Target, Gp37 from Nocardioides: MTTANRTGLTHPDESPWMTLQQAAVYIATSVKTVRRLIAAGDLPAFVCGKRGLRVRRADLDELMRPV

Starting antibody Fv: VH: QVQLVQSGAEVKKPGSSVKVSCKASGGTSKYYSIGWVRQAPGQGLEWVGSVVVNFGTTNYARKFQGRVTITADKSSNIAYMELTSLRFEDTAVYYCARGVVVRAIPSDYPIPAIVHVWGQGTTVTVSS VL: QSALTQPPSASGSPGQSVTISCTGTYNDTENFKFVSWYQQHAGKVPKLMIFEDSQRPSGVPDRFSGSKSGNTASLTVSGLQAEDEADYYCSSYSFSLRILVFGGGTKLTVL

Modelled complex:
Amino acid sequence: MTTANRTGLTHPDESPWMTLQQAAVYIATSVKTVRRLIAAGDLPAFVCGKRGLRVRRADLDELMRPV
Amino acid sequence: QVQLVQSGAEVKKPGSSVKVSCKASGGTSKYYSIGWVRQAPGQGLEWVGSVVVNFGTTNYARKFQGRVTITADKSSNIAYMELTSLRFEDTAVYYCARGVVVRAIPSDYPIPAIVHVWGQGTTVTVSS
Amino acid sequence: QSALTQPPSASGSPGQSVTISCTGTYNDTENFKFVSWYQQHAGKVPKLMIFEDSQRPSGVPDRFSGSKSGNTASLTVSGLQAEDEADYYCSSYSFSLRILVFGGGTKLTVL
């Protein structure tokens, strides 16, 4: 199901899930650092079917919250 | 680094219960699980179950359902495994292990996928 | 009653490479996920060597490598050393059982 945005351009439903690569880009770090955050328990990880690990954008936003 | 220290060895009679503790130290993680794996003498590793410490959600191998209870006290960083109605074949070393929390979507249940820090093991001997 | 199948033993001479296999059941390919490998020396606790099929934890030498193709995972130990003599266990997550399952273990002997 495609939803239009406010500029009139149609975009597929935005997924709340990011690959580890997408997460690394999103928080301006490396995939290795994202894996370290998951391993430390600071970032929850998810899986869907046979696909690799995913993280939620909201959890990344929480990590980036100013102290 | 995270260390897991378990309670001492136990000798129990058939039909009784045992409760093994596992204290985590050195960790600051917000999301982790404690899993329990046993190893009978001369045999391989066998999953017992786990608890996600933040949420108290548990996962038990079917063979132990009804006899095992795994709990965690987040304030003390101690997890427990209690096994009841002990049998001779329950004689084993019981390890606790800290795992990464992975959750399945869309059904949203915990997956004990990666186990990386192990306690020293607790020998439980069931004998008459 | 499917489990992960490993050969009971493997051997190699110092400096050689040895590959240990881990096979899930063919009827249950969805249950062969997140393969890990553990090393256990006699009388010691297991140590994680490989996770997520092929990832090496910090501190594990790069002569240990993991791979997975279809329903079979492999641990390869290259440049064998005497201290590699140990039992090796694979594990995977079973979606149908919702638990980790382990292989029966492989005793690696360094000749």
């Amino acid at each position: 199901m495609t939803t239009a945005n406010r500029t009139g351009l149609t975009h597929p439903d935005e997924s709340p899930w990011m690959t580890l690569q997408q997460a690394a880009v999103y928080i301006a770090t490396s995939v290795k650092t994202v894996r370290r955050l998951i391993a430390a328990g600071d970032l929850p990880a998810f899986v869907c079917g046979k696909r690799g690990l995913r993280v939620r954008r909201a959890d990344l936003d929480e990590l980036m919250r100013p102290v | 680094q995270v260390q897991l220290v378990q309670s001492g060895a136990e000798v129990k009679k058939p039909g009784s219960s045992v409760k093994v503790s596992c204290k985590a130290s050195g960790g600051t993680s917000k999301y982790y699980s404690i899993g329990w794996v046993r190893q009978a003498p001369g045999q391989g590793l066998e999953w017992v179950g786990s608890v996600v410490v933040n949420f108290g959600t548990t996962n038990y191998a079917r063979k132990f359902q009804g006899r095992v209870t795994i709990t965690a006290d987040k304030s003390s960083n101690i997890a427990y495994m209690e096994l009841t109605s002990l049998r001779f074949e329950d004689t084993a070393v019981y390890y606790c292990a800290r795992g990464v929390v992975v959750r399945a979507i869309p059904s949203d249940y915990p997956i004990p996928a990666i186990v990386h820090v192990w306690g020293q093991g607790t020998t439980v001997t069931v004998s008459s | 009653q499917s489990a992960l199948t490993q050969p009971p033993s493997a051997s190699g001479s110092p400096g050689q490479s040895v590959t240990i296999s881990c096979t899930g059941t063919y009827n249950d390919t969805e249950n062969f996920k997140f393969v890990s490998w553990y090393q256990q020396h006699a009388g010691k606790v297991p140590k994680l060597m490989i996770f997520e099929d092929s990832q090496r934890p910090s501190g594990v030498p790069d002569r240990f490598s993991g791979s997975k193709s279809g329903n079979t995972a492999s641990l390869t130990v290259s440049g064998l050393q005497a201290e590699d003599e140990a039992d090796y266990y694979c594990s995977s997550y079973s979606f149908s059982l919702r638990i980790l399952v382990f292989g029966g273990g492989t005793k690696l002997t360094v000749l």

Numbering is sequential along each chain; binder residues are marked VH or VL, and all others belong to the target. The site comprised a helical segment bearing Arg35, Ile38 and Ala39, a turn at Gly41, a strand from Ala45 to Val47, and a basic loop containing Lys50 and Arg51. In the starting design, CDR-H3 paired its backbone with the strand, CDR-H1 met the turn, and VL faced Arg35, Val47, Lys50 and Leu53. All structures and binding effects were computational predictions, with no experimental measurement involved.

VH A104K replaced a CDR-H3 alanine that only grazed Val47. Predicted affinity following the substitution turned out higher than that of the starting design. The lysine packed against Gly49, suggesting that its length let it reach surface that a methyl group could not. This variant became the working design.

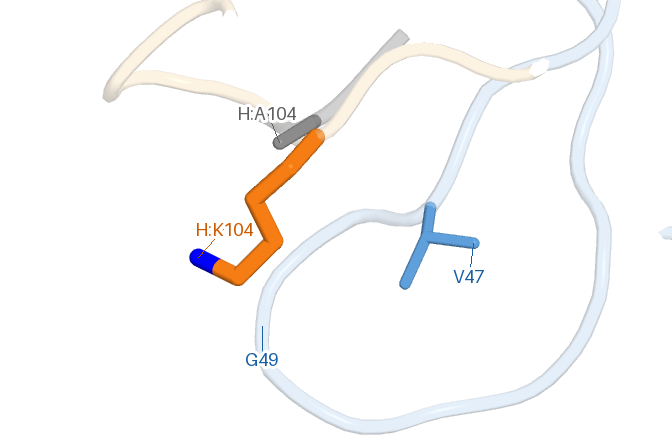
VH A104K near Val47 and Gly49, with the old side chain in gray, the new one in orange and target residues in blue. The close-ups each come from a single predicted structure, whose polar contacts are dashed; some don't hold up in repeat predictions, and the text doesn't count them.

VH V102A shortened a side chain that rested on Ala45, Phe46 and Leu53. Introducing it gave a large decline in predicted binding. The complex could not be modelled with confidence, so no new contacts could be assigned, but alanine was probably too small to cover this hydrophobic patch. VH Val102 was retained.

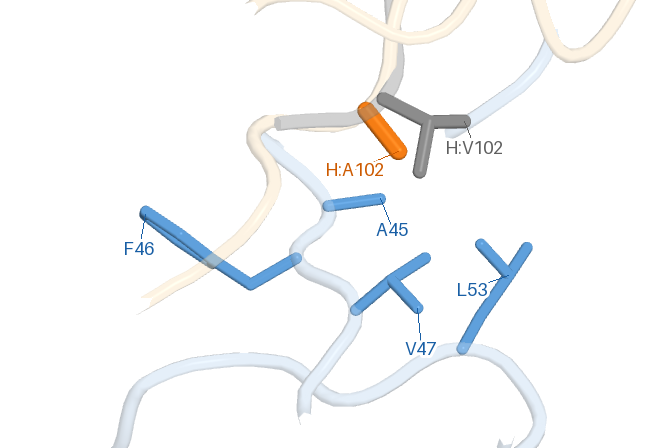
VH V102A with Ala45, Phe46, Val47 and Leu53.

VL T29D and K33Q were made together in CDR-L1, where the threonine had no stable contact and the lysine lay against Lys50. The pair was predicted to make the binder tighter than the working design. VL Gln33 still packed on Lys50 and formed a hydrogen bond to the Gly49 backbone, while VL Asp29 had no stable contact. Both substitutions made the binder less positive near the basic loop, which may have helped, although their contributions were not separated. Both were carried forward.

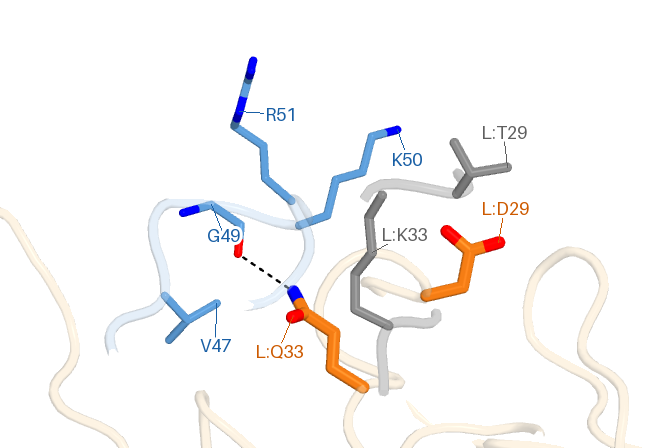
VL T29D and K33Q with Val47, Gly49, Lys50 and Arg51.

The next variant combined VH T28R and I105P. The threonine had brushed Ala40 and Asp42; the isoleucine had packed on Trp17, Phe46 and Cys48 and shared a backbone hydrogen bond with Val47. The predicted outcome for binding was a steep decline, and no reliable pose emerged. Proline lacks an amide hydrogen and offers less hydrophobic reach, so it plausibly disrupted both strand pairing and packing, though the arginine may also have contributed. Neither was kept.

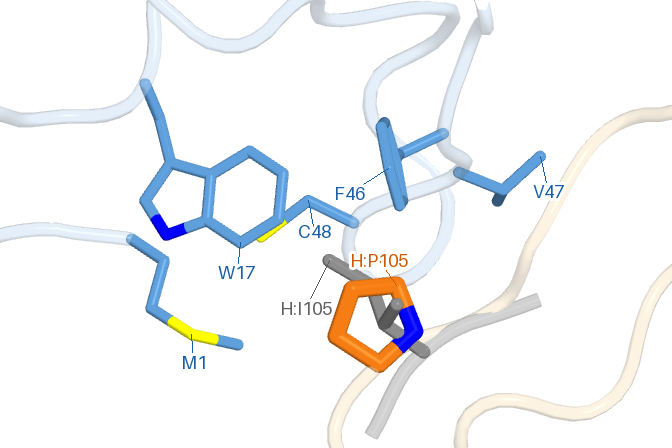
VH I105P with Met1, Trp17, Phe46, Val47 and Cys48.

VH S29G removed a CDR-H1 side chain that sat against Gly41. Computed affinity afterwards was higher. The glycine made only glancing contact with Ala40, Gly41 and Asp42, so contacts did not explain the gain; added backbone freedom may have eased the fit against the turn. The substitution joined the working design.

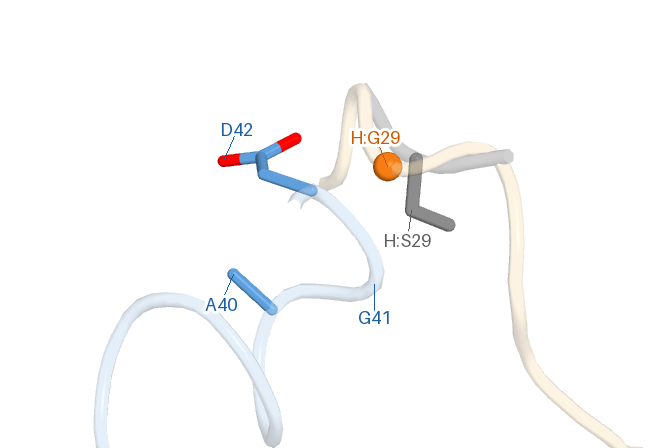
VH S29G with Ala40, Gly41 and Asp42.

VH K30R and P106Y altered a lysine whose backbone bonded to that of Gly41 and a proline at the edge of Cys48. Introducing them brought a large drop in predicted binding. The arginine preserved the backbone bond, and the tyrosine barely reached Asn5. VH Ile105 gained packing on Val47 and Arg54, while VH Val100 lost Ile38. These changes suggested that CDR-H3 had resettled without its proline, but the pair did not isolate that effect. Both were discarded.

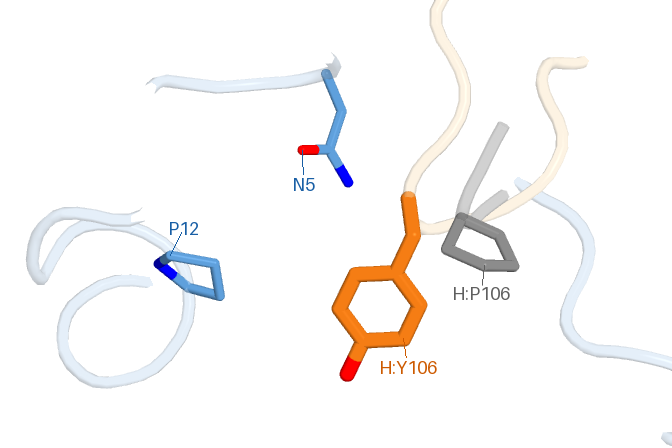
VH P106Y with Asn5 and Pro12, the old binder laid onto the new pose.

VH Y31L was paired with VH R103G. The tyrosine had packed on Gly41 and Pro44 and made a backbone hydrogen bond with Gly41. The arginine had paired its backbone with Ala45 and Val47 and packed on Phe46, close to the like charge of Arg56. The variant was modelled as a far looser binder and was set aside. The glycine kept the strand pairing but not the Phe46 contact, the leucine had no stable contact, and the pose shifted. VH Lys30 lost its bond to Gly41, and VH Val102 lost Phe46 and Val47. New contacts from VH Thr28 to Asp42 and VH Tyr32 to Pro44 apparently could not compensate.

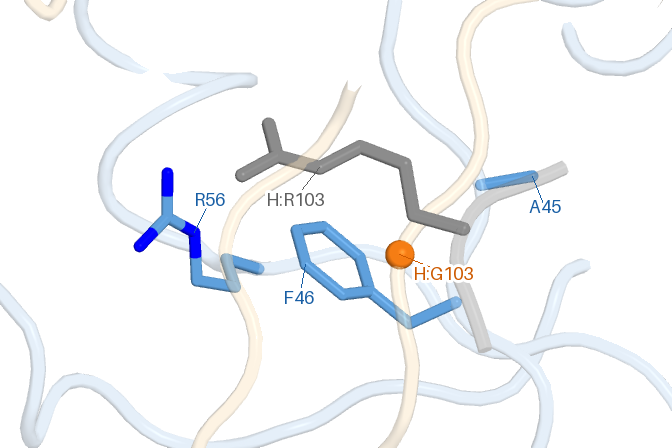
VH R103G with Ala45, Phe46 and Arg56.

VH S33A and V102I changed a serine with no stable contact and a valine then packed on Phe46, Val47 and Leu53. The predicted outcome was an improvement in binding, and both were adopted. The isoleucine held those contacts and also reached Ala45, while the alanine remained out of contact. Fuller coverage of the hydrophobic patch would fit the earlier loss with VH V102A, although an indirect effect of S33A could not be excluded.

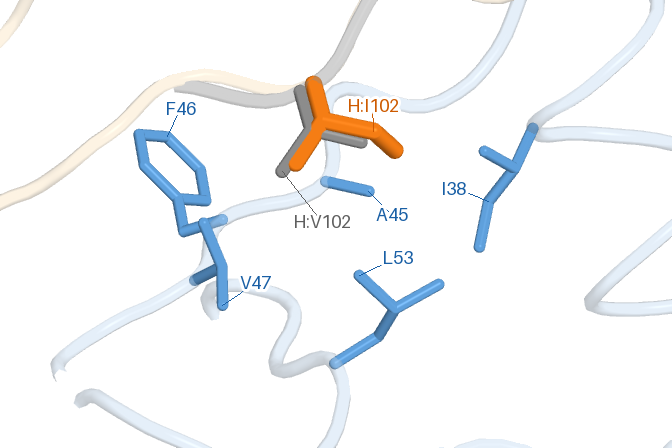
VH V102I with Ile38, Ala45, Phe46, Val47 and Leu53.

VH R103Q, at the arginine lying along the strand near Arg56, was combined with VL F34L, at a phenylalanine covering Val47 and Leu53. Predicted affinity turned out much lower, and the variant was dropped. The glutamine retained the backbone bonds and Phe46 packing without the charge repulsion, whereas the leucine touched only Leu53. Losing aromatic cover over Val47 was a plausible contributor.

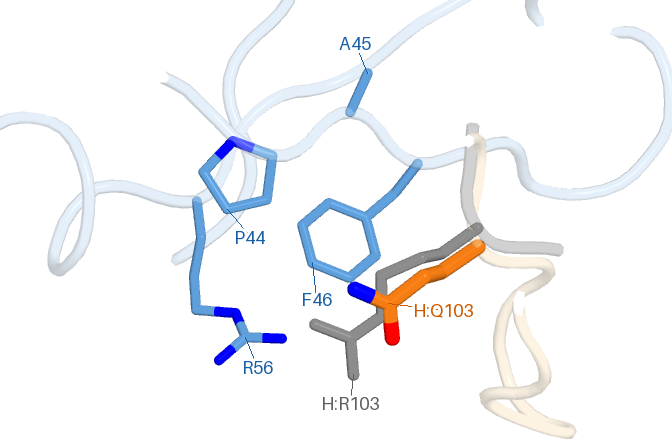
VH R103Q with Pro44, Ala45, Phe46 and Arg56.

VH R103Q was then paired with VL L97K, at a CDR-L3 leucine with no stable target contact. Introducing these gave a decline in computed binding, and neither was kept. The glutamine again preserved pairing and packing, and the lysine made no stable contact, leaving the loss unexplained. Removing the like charge near Arg56 had produced no net benefit in any combination, though it was never tested alone.

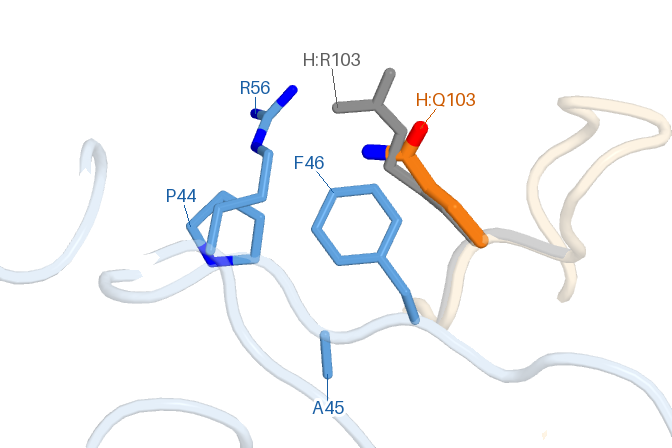
VH R103Q, from the variant with VL L97K, with Pro44, Ala45, Phe46 and Arg56.

VH K104A restored the original alanine in place of a lysine that by then only lightly touched Val47 and Gly49. This was predicted to make the binder far looser than the working design. The alanine grazed Val47 alone, and VL Gln33 lost its hydrogen bond to Gly49. The lysine, which was retained, may therefore have mattered partly by holding neighboring groups in place.

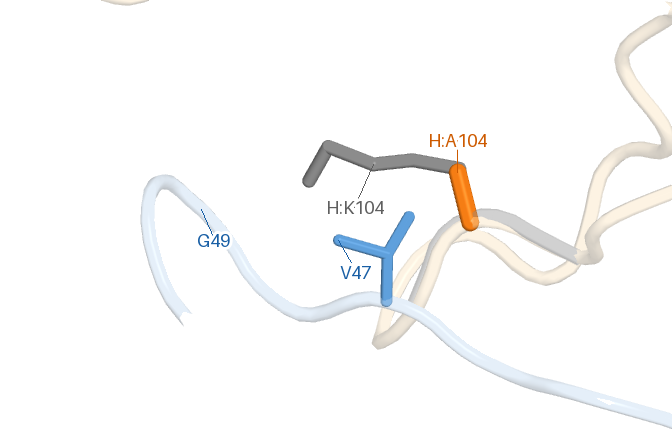
VH K104A with Val47 and Gly49.

A single change, VH P106R, was made at the proline bordering Cys48. The modelled outcome for binding was a large decline. The arginine found no stable partner, and VH Ile105 gained packing on Val47, as it had in the variant with tyrosine here. Both results were consistent with the proline shaping CDR-H3, and it stayed.

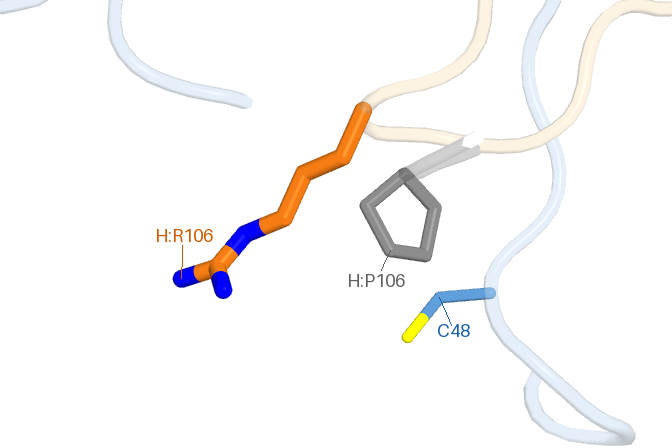
VH P106R with Cys48.

VL N31D replaced an asparagine in marginal contact with Lys50. Predicted affinity was essentially unchanged, and the working design stood. The aspartate made no stable contact, so it was probably too peripheral to exploit the basic loop.

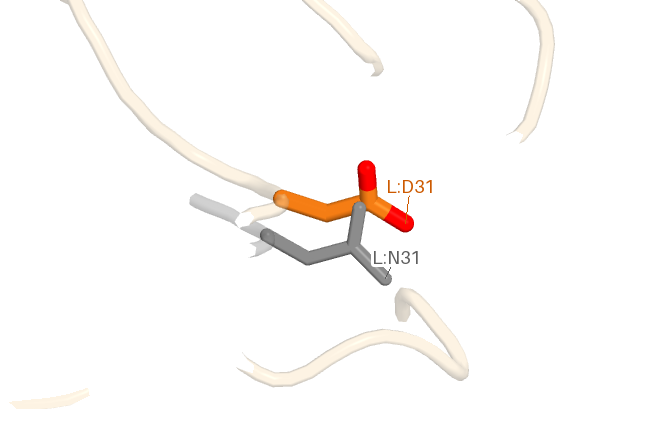
VL N31D, with no target residue close enough to be drawn.

VH H116V replaced a histidine that skimmed Ala39. Introducing it gave no appreciable shift in predicted binding, and it was not adopted. The valine had no stable contact, and VH Arg98 lost its hydrogen bond to the Ala39 backbone, suggesting that this bond contributed little.

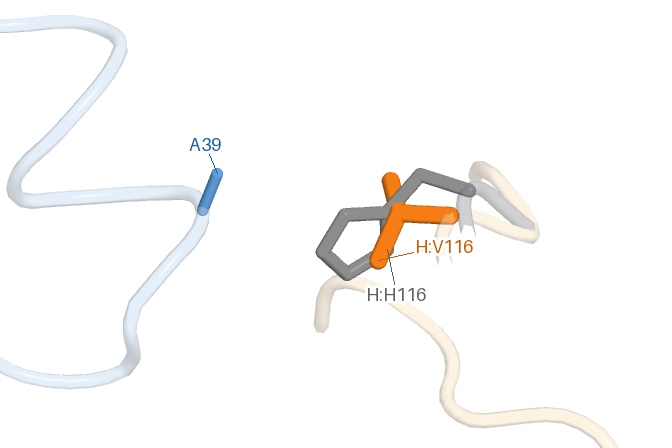
VH H116V with Ala39.

VL F34I and F51L replaced the phenylalanine over Val47 and Leu53 and a framework phenylalanine packed against Arg35. Together they were predicted to make the binder looser, and both were rejected. The isoleucine only brushed Val47 and Leu53, and the leucine lost Arg35, although VL Glu52 gained packing there. The smaller aliphatic side chains probably could not span the surfaces the rings had covered.

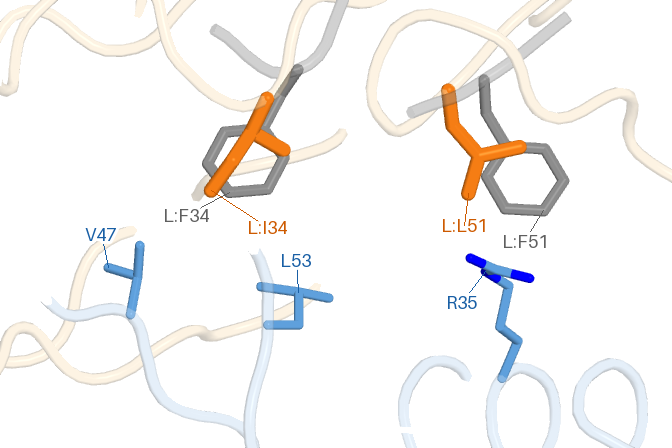
VL F34I and F51L with Arg35, Val47 and Leu53.

The best design carried VH S29G, S33A, V102I and A104K with VL T29D and K33Q. It had a confidently modelled interface and was predicted to bind far better than the starting design.

Final design: VH: QVQLVQSGAEVKKPGSSVKVSCKASGGTGKYYAIGWVRQAPGQGLEWVGSVVVNFGTTNYARKFQGRVTITADKSSNIAYMELTSLRFEDTAVYYCARGVVIRKIPSDYPIPAIVHVWGQGTTVTVSS VL: QSALTQPPSASGSPGQSVTISCTGTYNDDENFQFVSWYQQHAGKVPKLMIFEDSQRPSGVPDRFSGSKSGNTASLTVSGLQAEDEADYYCSSYSFSLRILVFGGGTKLTVL

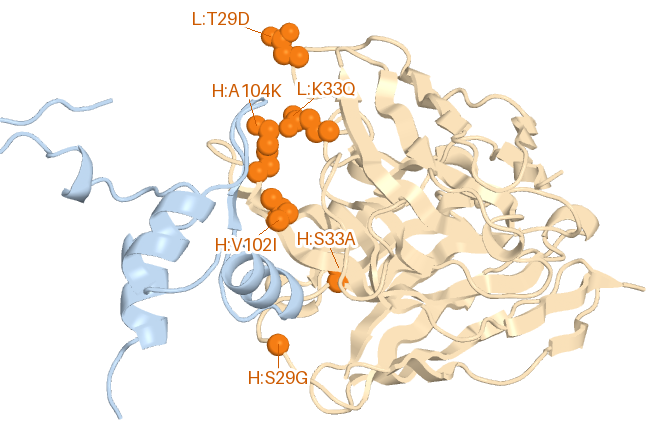
The final complex, with the target in pale blue, the binder in pale orange and side chains differing from the start as orange spheres.

Overall, the predictions favored a CDR-H3 that paired with the Ala45–Val47 strand through VH Arg103 and Ile105 and covered the adjacent hydrophobic surface. This called for a branched aliphatic residue at VH 102, with isoleucine in the best design, and for VH Ile105 over Trp17, Phe46 and Cys48. Lysine at VH 104 and proline at VH 106 were preferred despite sparse direct contact. At the Gly41 turn, the favored arrangement was glycine at VH 29, backbone bonding from VH Lys30 and Tyr31, and the tyrosine ring on Pro44.

On the VL side, the predictions favored a neutral hydrogen-bonding glutamine at 33, accompanied by aspartate at 29, beside the basic loop. They also retained aromatic rings at VL 34 over Val47 and Leu53 and at VL 51 against Arg35, which formed a salt bridge with VL Glu52. They argued against alanine at VH 102 or 104 and against replacing VH Pro106. Less certainly, because these changes came in pairs, they disfavored proline at VH 105, loss of VH Arg103, and aliphatic replacements for the contacting aromatic residues.